# Stepwise changes to a nanobody against a DUF370 protein

The starting design is a 126-residue nanobody modelled against a DUF370 domain-containing protein from Bacillota. All structures and binding effects here are computed, and would need confirming by experiment.

Target sequence: MYIHLGGNVVVPDKDIIAIFDISVVTTSDATVQFLKISEEEGFVVRISDEKPKSFIITERDKKSIIYMSPISTFTLIKRTQKIEE

Starting nanobody: AVQLQASGGGFVQPGGSLRLSCAASGFTSSRANYGWFRQAPGKEREFVSAIMGRLGITYYADSVKGRFTISRDNSKNTVYLQMNSLRAEDTATYYCARFRYFILAGGSPDFGYDVWGQGTQVTVSS

Predicted structure:
């Protein structure tokens, strides 16, 4: 089962380990620095040029990708909850 | 079976420090997300801190930022919470938990499947 994160990006729901509102990230200096380093190292995918509203941490086969999405966490939560069937 | 054992609680004066430990058994995956939660008598359980994924991404509740540090030692399958500058309002039973995913939107975090450890009591009092 796949979850649409915005743009052309879909990920398997089982690969998702965390979803954060972007404001949570920007209020922590350590987290901001971590994301900057992760982006420079190629672990971060910006889905859109629009200001991101959420970031999604995924993990598969010992590889981690952080997506910065223009979709709100509220919408993403509803998408994950709709997979209950 | 997956089991979590929290320890390290105790009595401490305001301004003191404690280090909590959460030993995990029954699984070997480093993917797991771990968190610390606390509950004071008559209050709802409150999120404290989380460490997530292979990258070890951390997040802290505003009430503990700058005072508490979550960490882990994968060689010992153990998660730690270093609590500094303790205050009376930090008095609670502290629980560690493992969760499949962590979602934070607007306020309190939400989780996928989770496994809870036994609580350890922290009392901050003069």
């Amino acid at each position: 089962m796949y979850i649409h994160l915005g743009g052309n990006v879909v990920v398997p729901d089982k690969d998702i380990i965390a979803i954060f509102d972007i404001s949570v990230v920007t209020t922590s200096d350590a987290t901001v620095q971590f994301l900057k380093i992760s982006e420079e190292e190629g672990f971060v995918v910006r889905i859109s040029d629009e200001k991101p509203k959420s970031f999604i941490i995924t993990e598969r086969d010992k590889k981690s990708i952080i997506y910065m999405s223009p979709i709100s966490t509220f919408t993403l939560i509803k998408r994950t909850q709709k997979i209950e069937e | 079976a997956v089991q979590l054992q929290a320890s390290g609680g105790g009595f401490v004066q305001p301004g003191g420090s404690l280090r909590l430990s959460c030993a995990a058994s029954g699984f070997t995956s480093s993917r797991a997300n771990y968190g610390w939660f606390r509950q004071a008598p008559g209050k709802e359980r409150e999120f404290v801190s989380a460490i997530m994924g292979r990258l070890g991404i951390t997040y802290y509740a505003d009430s503990v930022k700058g005072r508490f540090t979550i960490s882990r030692d994968n060689s010992k399958n153990t998660v730690y919470l270093q609590m500094n500058s303790l205050r009376a309002e930090d008095t609670a039973t502290y629980y560690c938990a493992r969760f499949r995913y962590f979602i934070l939107a607007g306020g309190s975090p939400d989780f996928g499947y989770d496994v809870w450890g036994q609580g350890t009591q922290v009392t901050v009092s003069s």

Numbering is sequential along each chain. In the nanobody's CDR3, Phe102 and Leu104 form backbone hydrogen bonds with a target strand at Ile17, Ile19 and Asp21. CDR2 lays Met52, Leu55 and Ile57 over a hydrophobic patch that includes target Phe20 and Phe34, while Arg31 and Asn33 in CDR1 hydrogen-bond to the target backbone. Each mutant is made from the best nanobody so far, the baseline, and compared with it.

Mutant 1. The CDR2 change p.Tyr59Met is predicted to be deleterious. Tyrosine rests against target Val24, whereas the mutant has no reliable pose, suggesting that a flexible chain replaces the broad ring poorly.

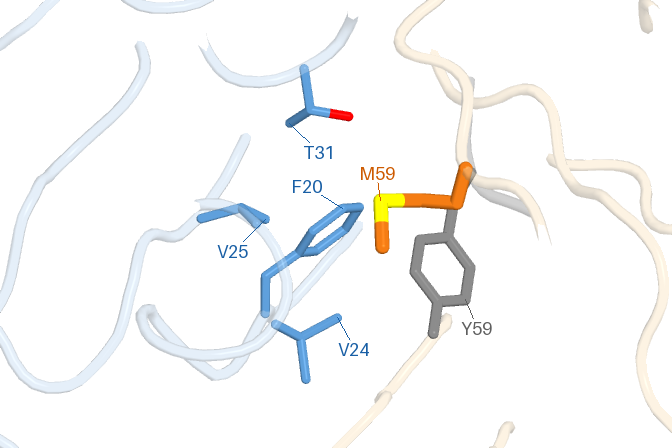
The change p.Tyr59Met near target Val24, with the old side chain gray, the new one orange and target residues blue. In every panel, a dashed line is a polar contact in that particular model; the discussion ignores those that don't recur across predictions.

Mutant 2. Combining p.Asn33Met, p.Leu55Glu and p.Ile103Ala makes binding less likely, by the model. The changes remove an amide bonded to target Ile17, bring charge to a contact with target Phe34, Ser64 and Ile66, and shorten a side chain touching target Ile19 and Ile77. Any could be costly, and the new pose is uncertain.

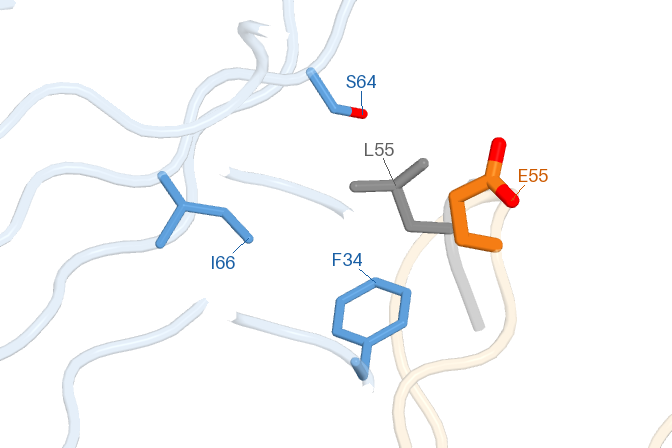
The change p.Leu55Glu, laid onto the earlier pose beside target Phe34, Ser64 and Ile66.

Mutant 3. Together, p.Phe102Arg, p.Ile103Phe and p.Leu104Ile are predicted to be deleterious. This CDR3 segment pairs with the target strand and covers its Phe20. No dependable pose emerges, perhaps because added charge and altered shapes disturb the packing that supports the pairing.

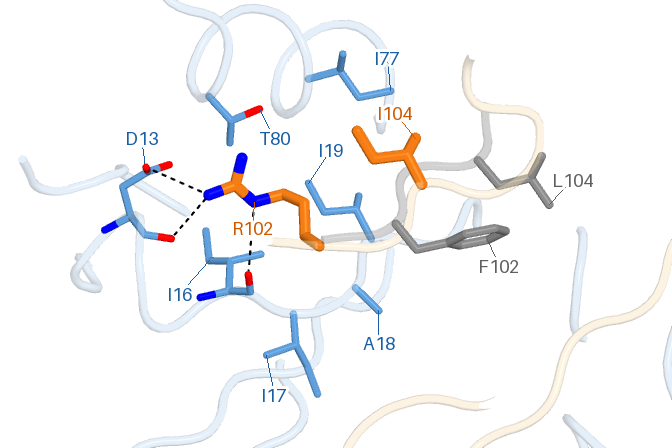
The changes p.Phe102Arg and p.Leu104Ile near target Ile17, Ala18 and Ile19.

Mutant 4. On its own, p.Asn33Asp is predicted to be strongly deleterious. Asparagine hydrogen-bonds to the backbone of target Ile17. Aspartate has a similar shape but is charged and cannot donate a hydrogen bond, which may explain why the mutant cannot be placed reliably.

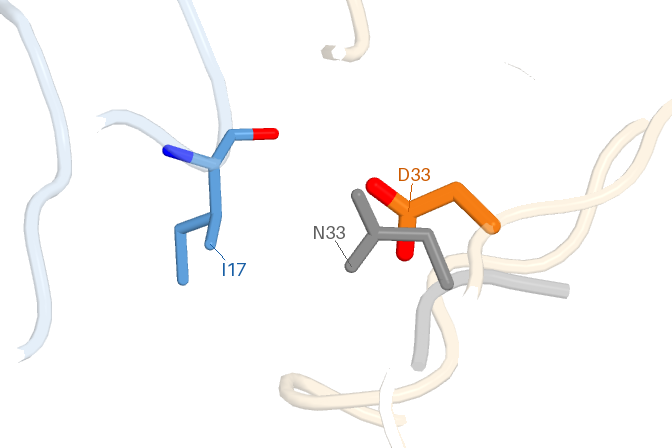
The change p.Asn33Asp beside target Ile17.

Mutant 5. The CDR2 change p.Ile57Val is predicted to be neutral. Valine, one carbon smaller, still touches target Phe34 and the target's own Ile57, so that carbon seems dispensable. The baseline stays as it is.

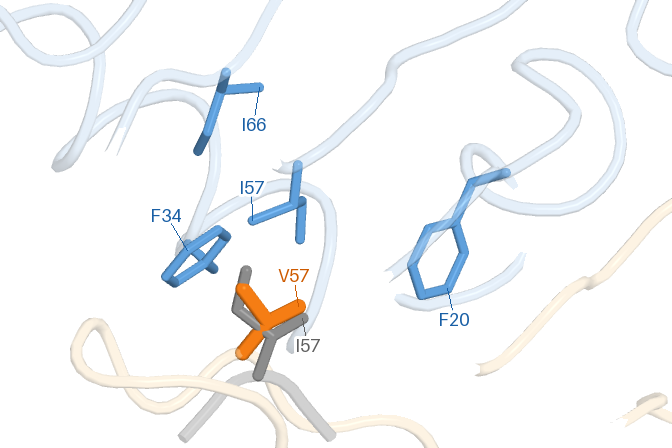
The change p.Ile57Val among target Phe20, Phe34, Ile57 and Ile66.

Mutant 6. With p.Ile57Ser and p.Ile103Phe, the model finds binding less likely. The pose is unresolved: polar serine may cover target Phe34 poorly, or the new ring may crowd target Ile19 and Ile77.

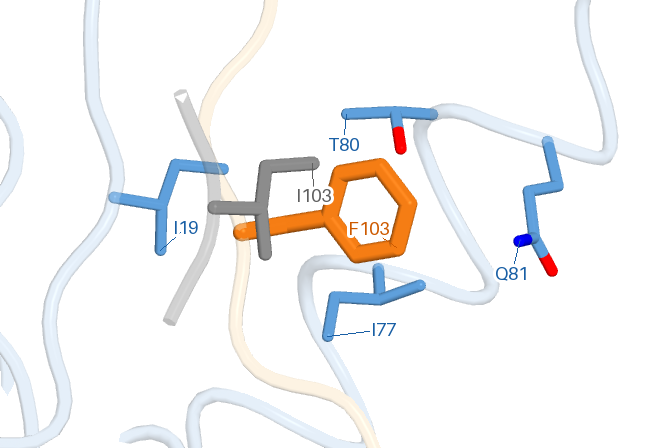
The change p.Ile103Phe, laid onto the earlier pose near target Ile19 and Ile77.

Mutant 7. The set p.Asn33Met, p.Thr58Phe and p.Phe102Tyr is predicted to be strongly deleterious. It removes the amide bonded to target Ile17, enlarges a residue that only grazes target Thr31, and adds a hydroxyl to the ring on target Phe20. The amide is a suspect after mutant 4, but there is no trustworthy pose to inspect.

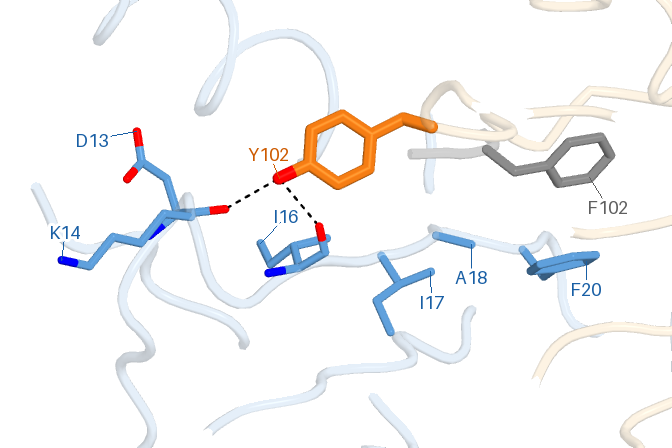
The change p.Phe102Tyr near target Ile17, Ala18 and Phe20.

Mutant 8. Pairing p.Arg54Tyr with p.Leu104Arg leaves the nanobody less likely to bind, by the model. Baseline Arg54 lies against target Glu59 and Lys62, and Leu104 against target Phe20 and Val24. Removing positive charge near an acid and adding it at a hydrophobic contact could both hurt, though the new geometry is unclear.

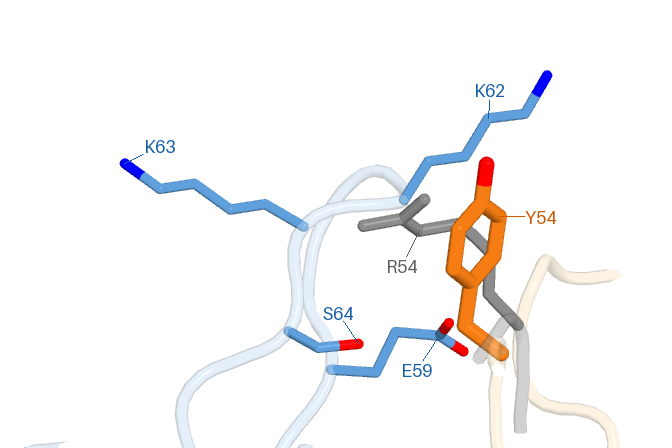
The change p.Arg54Tyr near target Glu59 and Lys62.

Mutant 9. The CDR3 change p.Tyr101Leu is predicted to be beneficial. Tyrosine contacts only target Ile17, while leucine reaches Ile16, Ile17, Ala18 and Ile19. The smaller, branched side chain apparently fits this nonpolar stretch more closely. This mutant becomes the baseline.

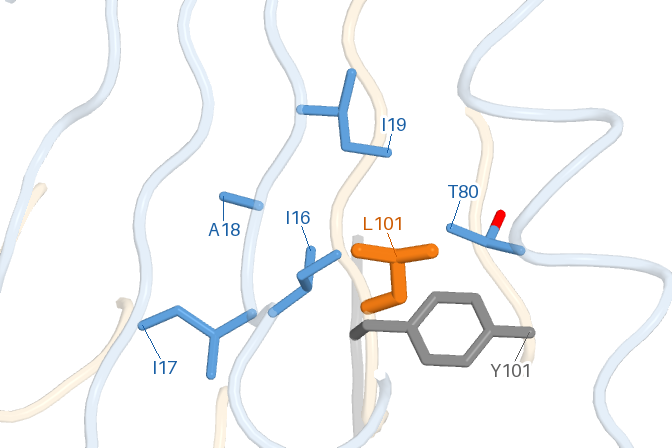
The change p.Tyr101Leu along target Ile16 to Ile19.

Mutant 10. Adding p.Arg31Ser and p.Ile57Leu makes binding more likely, by the model. In CDR1, Ser31 gives up a hydrogen bond to target Lys14 but keeps the baseline's contact with target Glu59. Leu57 retains target Phe34 and Ile57 and adds Phe20, Thr31 and Phe55, suggesting fuller coverage of the aromatic patch. Both changes carry forward.

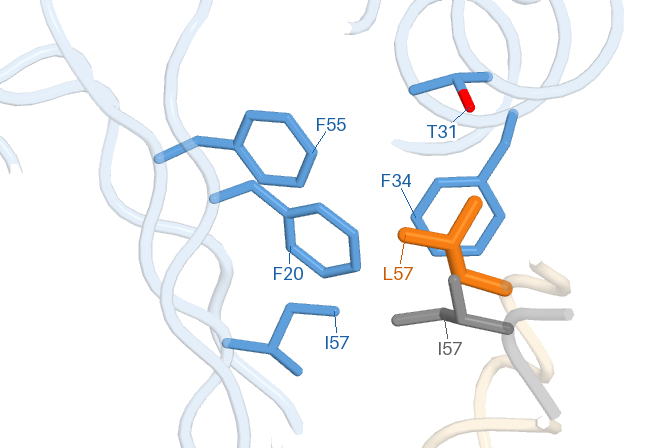
The change p.Ile57Leu among target Phe20, Phe34 and Phe55.

Mutant 11. A strongly deleterious effect is predicted for p.Arg54Tyr, p.Leu55Met and p.Phe102Met together. Tyr54 leaves target Glu59 and Lys62 for Ile17, Phe34, Ile57 and Ser64. Met55 keeps only target Phe34, and Leu57 loses target Phe55 and Ile57. Since Met102 preserves the strand pairing, a displaced CDR2 seems the likelier cause.

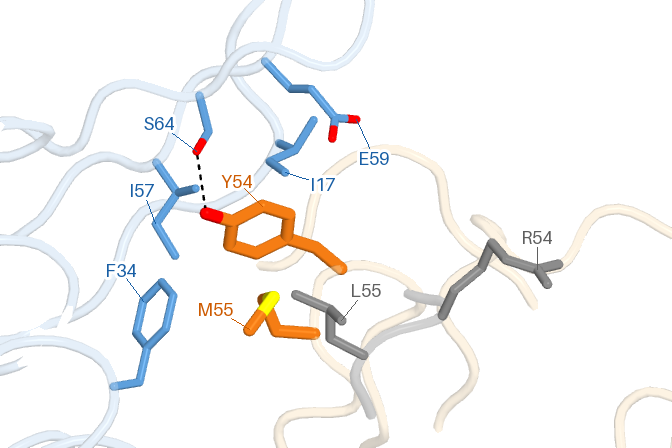
The changes p.Arg54Tyr and p.Leu55Met near target Phe34 and Glu59, with the old binder laid onto the new pose.

Mutant 12. In CDR2, p.Met52Tyr is predicted to be deleterious. Tyrosine keeps methionine's contact with target Phe20 and adds Ala18, so the contacts alone do not explain the result.

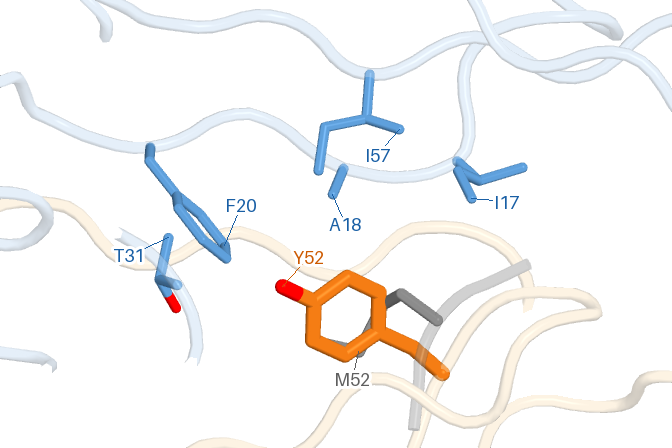
The change p.Met52Tyr near target Ala18 and Phe20.

Mutant 13. With p.Met52Leu, p.Asp110Gly and p.Phe111Ile, the nanobody is much more likely to bind, by the model. Leu52 still meets target Phe20, and CDR3 positions 110 and 111 have no stable target contact before or after. Elsewhere, Arg100 gains a hydrogen bond to the backbone of target Ile16 and Phe102 reaches target Ala18, while Leu57 loses target Ile57 and Leu101 loses target Ala18. The loops may settle differently, but no single change can take the credit. All three enter the baseline.

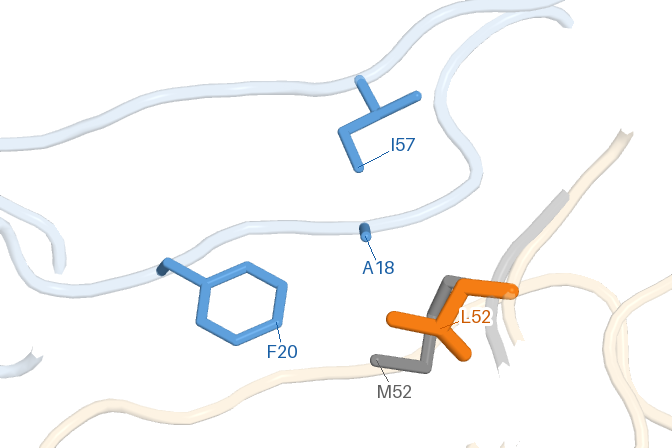
The change p.Met52Leu near target Ala18, Phe20 and Ile57.

Mutant 14. The combination p.Gly53Leu, p.Leu101Phe and p.Leu104Ser is predicted to be strongly deleterious. It adds bulk where glycine skims target Ile17 and Glu59, puts a ring where leucine meets target Ile16, and removes hydrophobic cover from target Phe20 and Val24. Each might contribute to the lack of a credible pose.

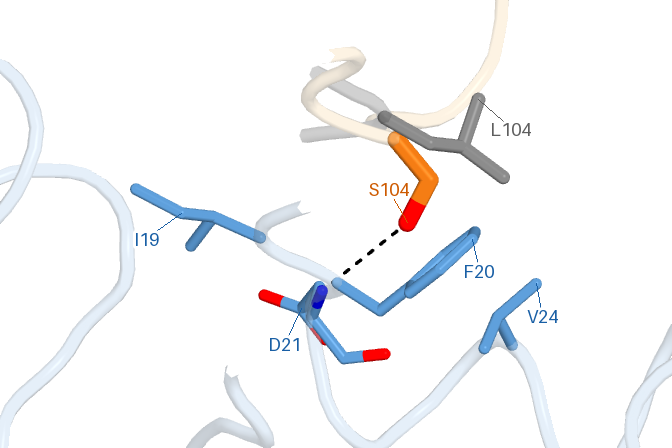
The change p.Leu104Ser near target Phe20 and Val24.

Mutant 15. The reversal p.Leu57Ile makes binding much less likely, by the model. Isoleucine keeps target Phe34 and regains target Ile57, but loses Phe20 and Phe55. This isolates the value of Leu57 in this baseline: branching farther from the backbone seems to reach rings that isoleucine and valine miss.

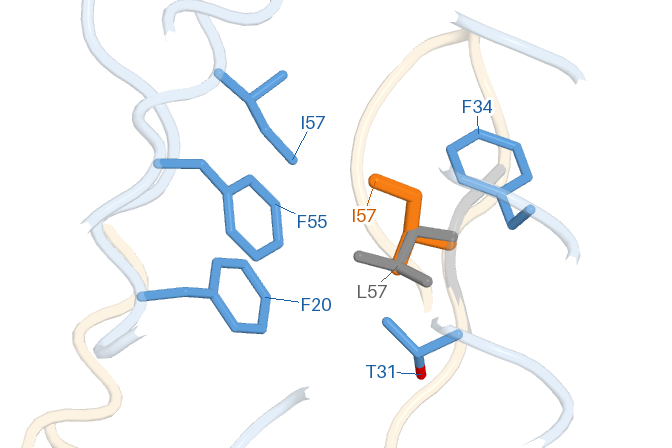
The change p.Leu57Ile among target Phe20, Phe34 and Phe55.

Mutant 16. Jointly, p.Arg54Ile, p.Leu57Ile and p.Leu104Val are predicted to be strongly deleterious. Val104 keeps leucine's contacts, but Ile54 loses the hydrogen bond to target Lys62, and Arg100 lets go of target Asp13 and Lys14. New contacts, including a bond from nanobody Lys65 to target Thr27, do not compensate. Position 57 again loses target Phe20 and Phe55, which could suffice to explain the result.

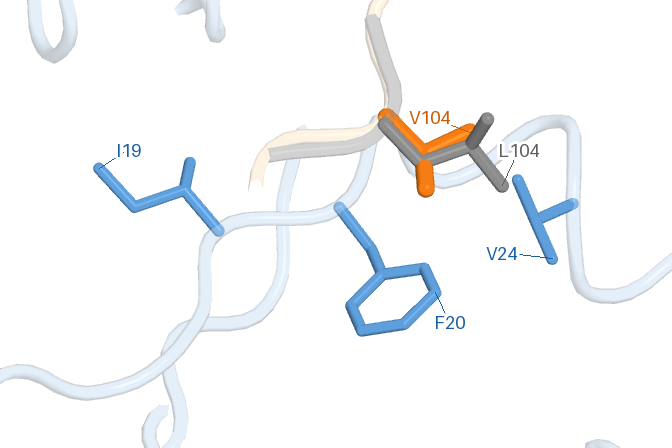
The change p.Leu104Val near target Ile19, Phe20 and Val24.

The best design is mutant 13, which is much more likely to bind than the starting nanobody, by the model, and has a confidently predicted interface. It carries p.Arg31Ser, p.Met52Leu, p.Ile57Leu, p.Tyr101Leu, p.Asp110Gly and p.Phe111Ile.

Final nanobody: AVQLQASGGGFVQPGGSLRLSCAASGFTSSSANYGWFRQAPGKEREFVSAILGRLGLTYYADSVKGRFTISRDNSKNTVYLQMNSLRAEDTATYYCARFRLFILAGGSPGIGYDVWGQGTQVTVSS

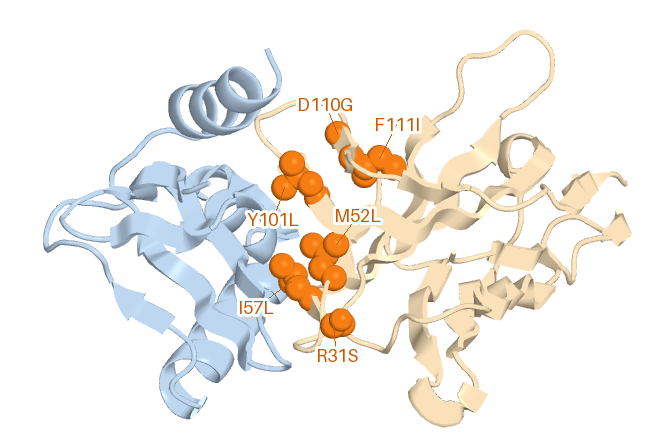
The final complex, with the target pale blue, the nanobody pale orange and side chains that differ from the start as orange spheres.

The predictions favor a nanobody whose CDR3 pairs with the target strand from Ile17 to Asp21 and lines it with hydrophobic side chains: Leu101, Phe102, Ile103 and Leu104. In CDR2, they favor leucines at 52, 55 and 57 over the target's aromatic patch, with the clearest evidence at 57, and Tyr59 against target Val24. Asn33, Arg54 and Arg100 supply hydrogen bonds to the target backbone. The model argues against aspartate at nanobody position 33, tyrosine at 52, isoleucine at 57 and methionine at 59. Less directly, from combined changes, it also disfavors charged or small polar side chains at the hydrophobic contacts.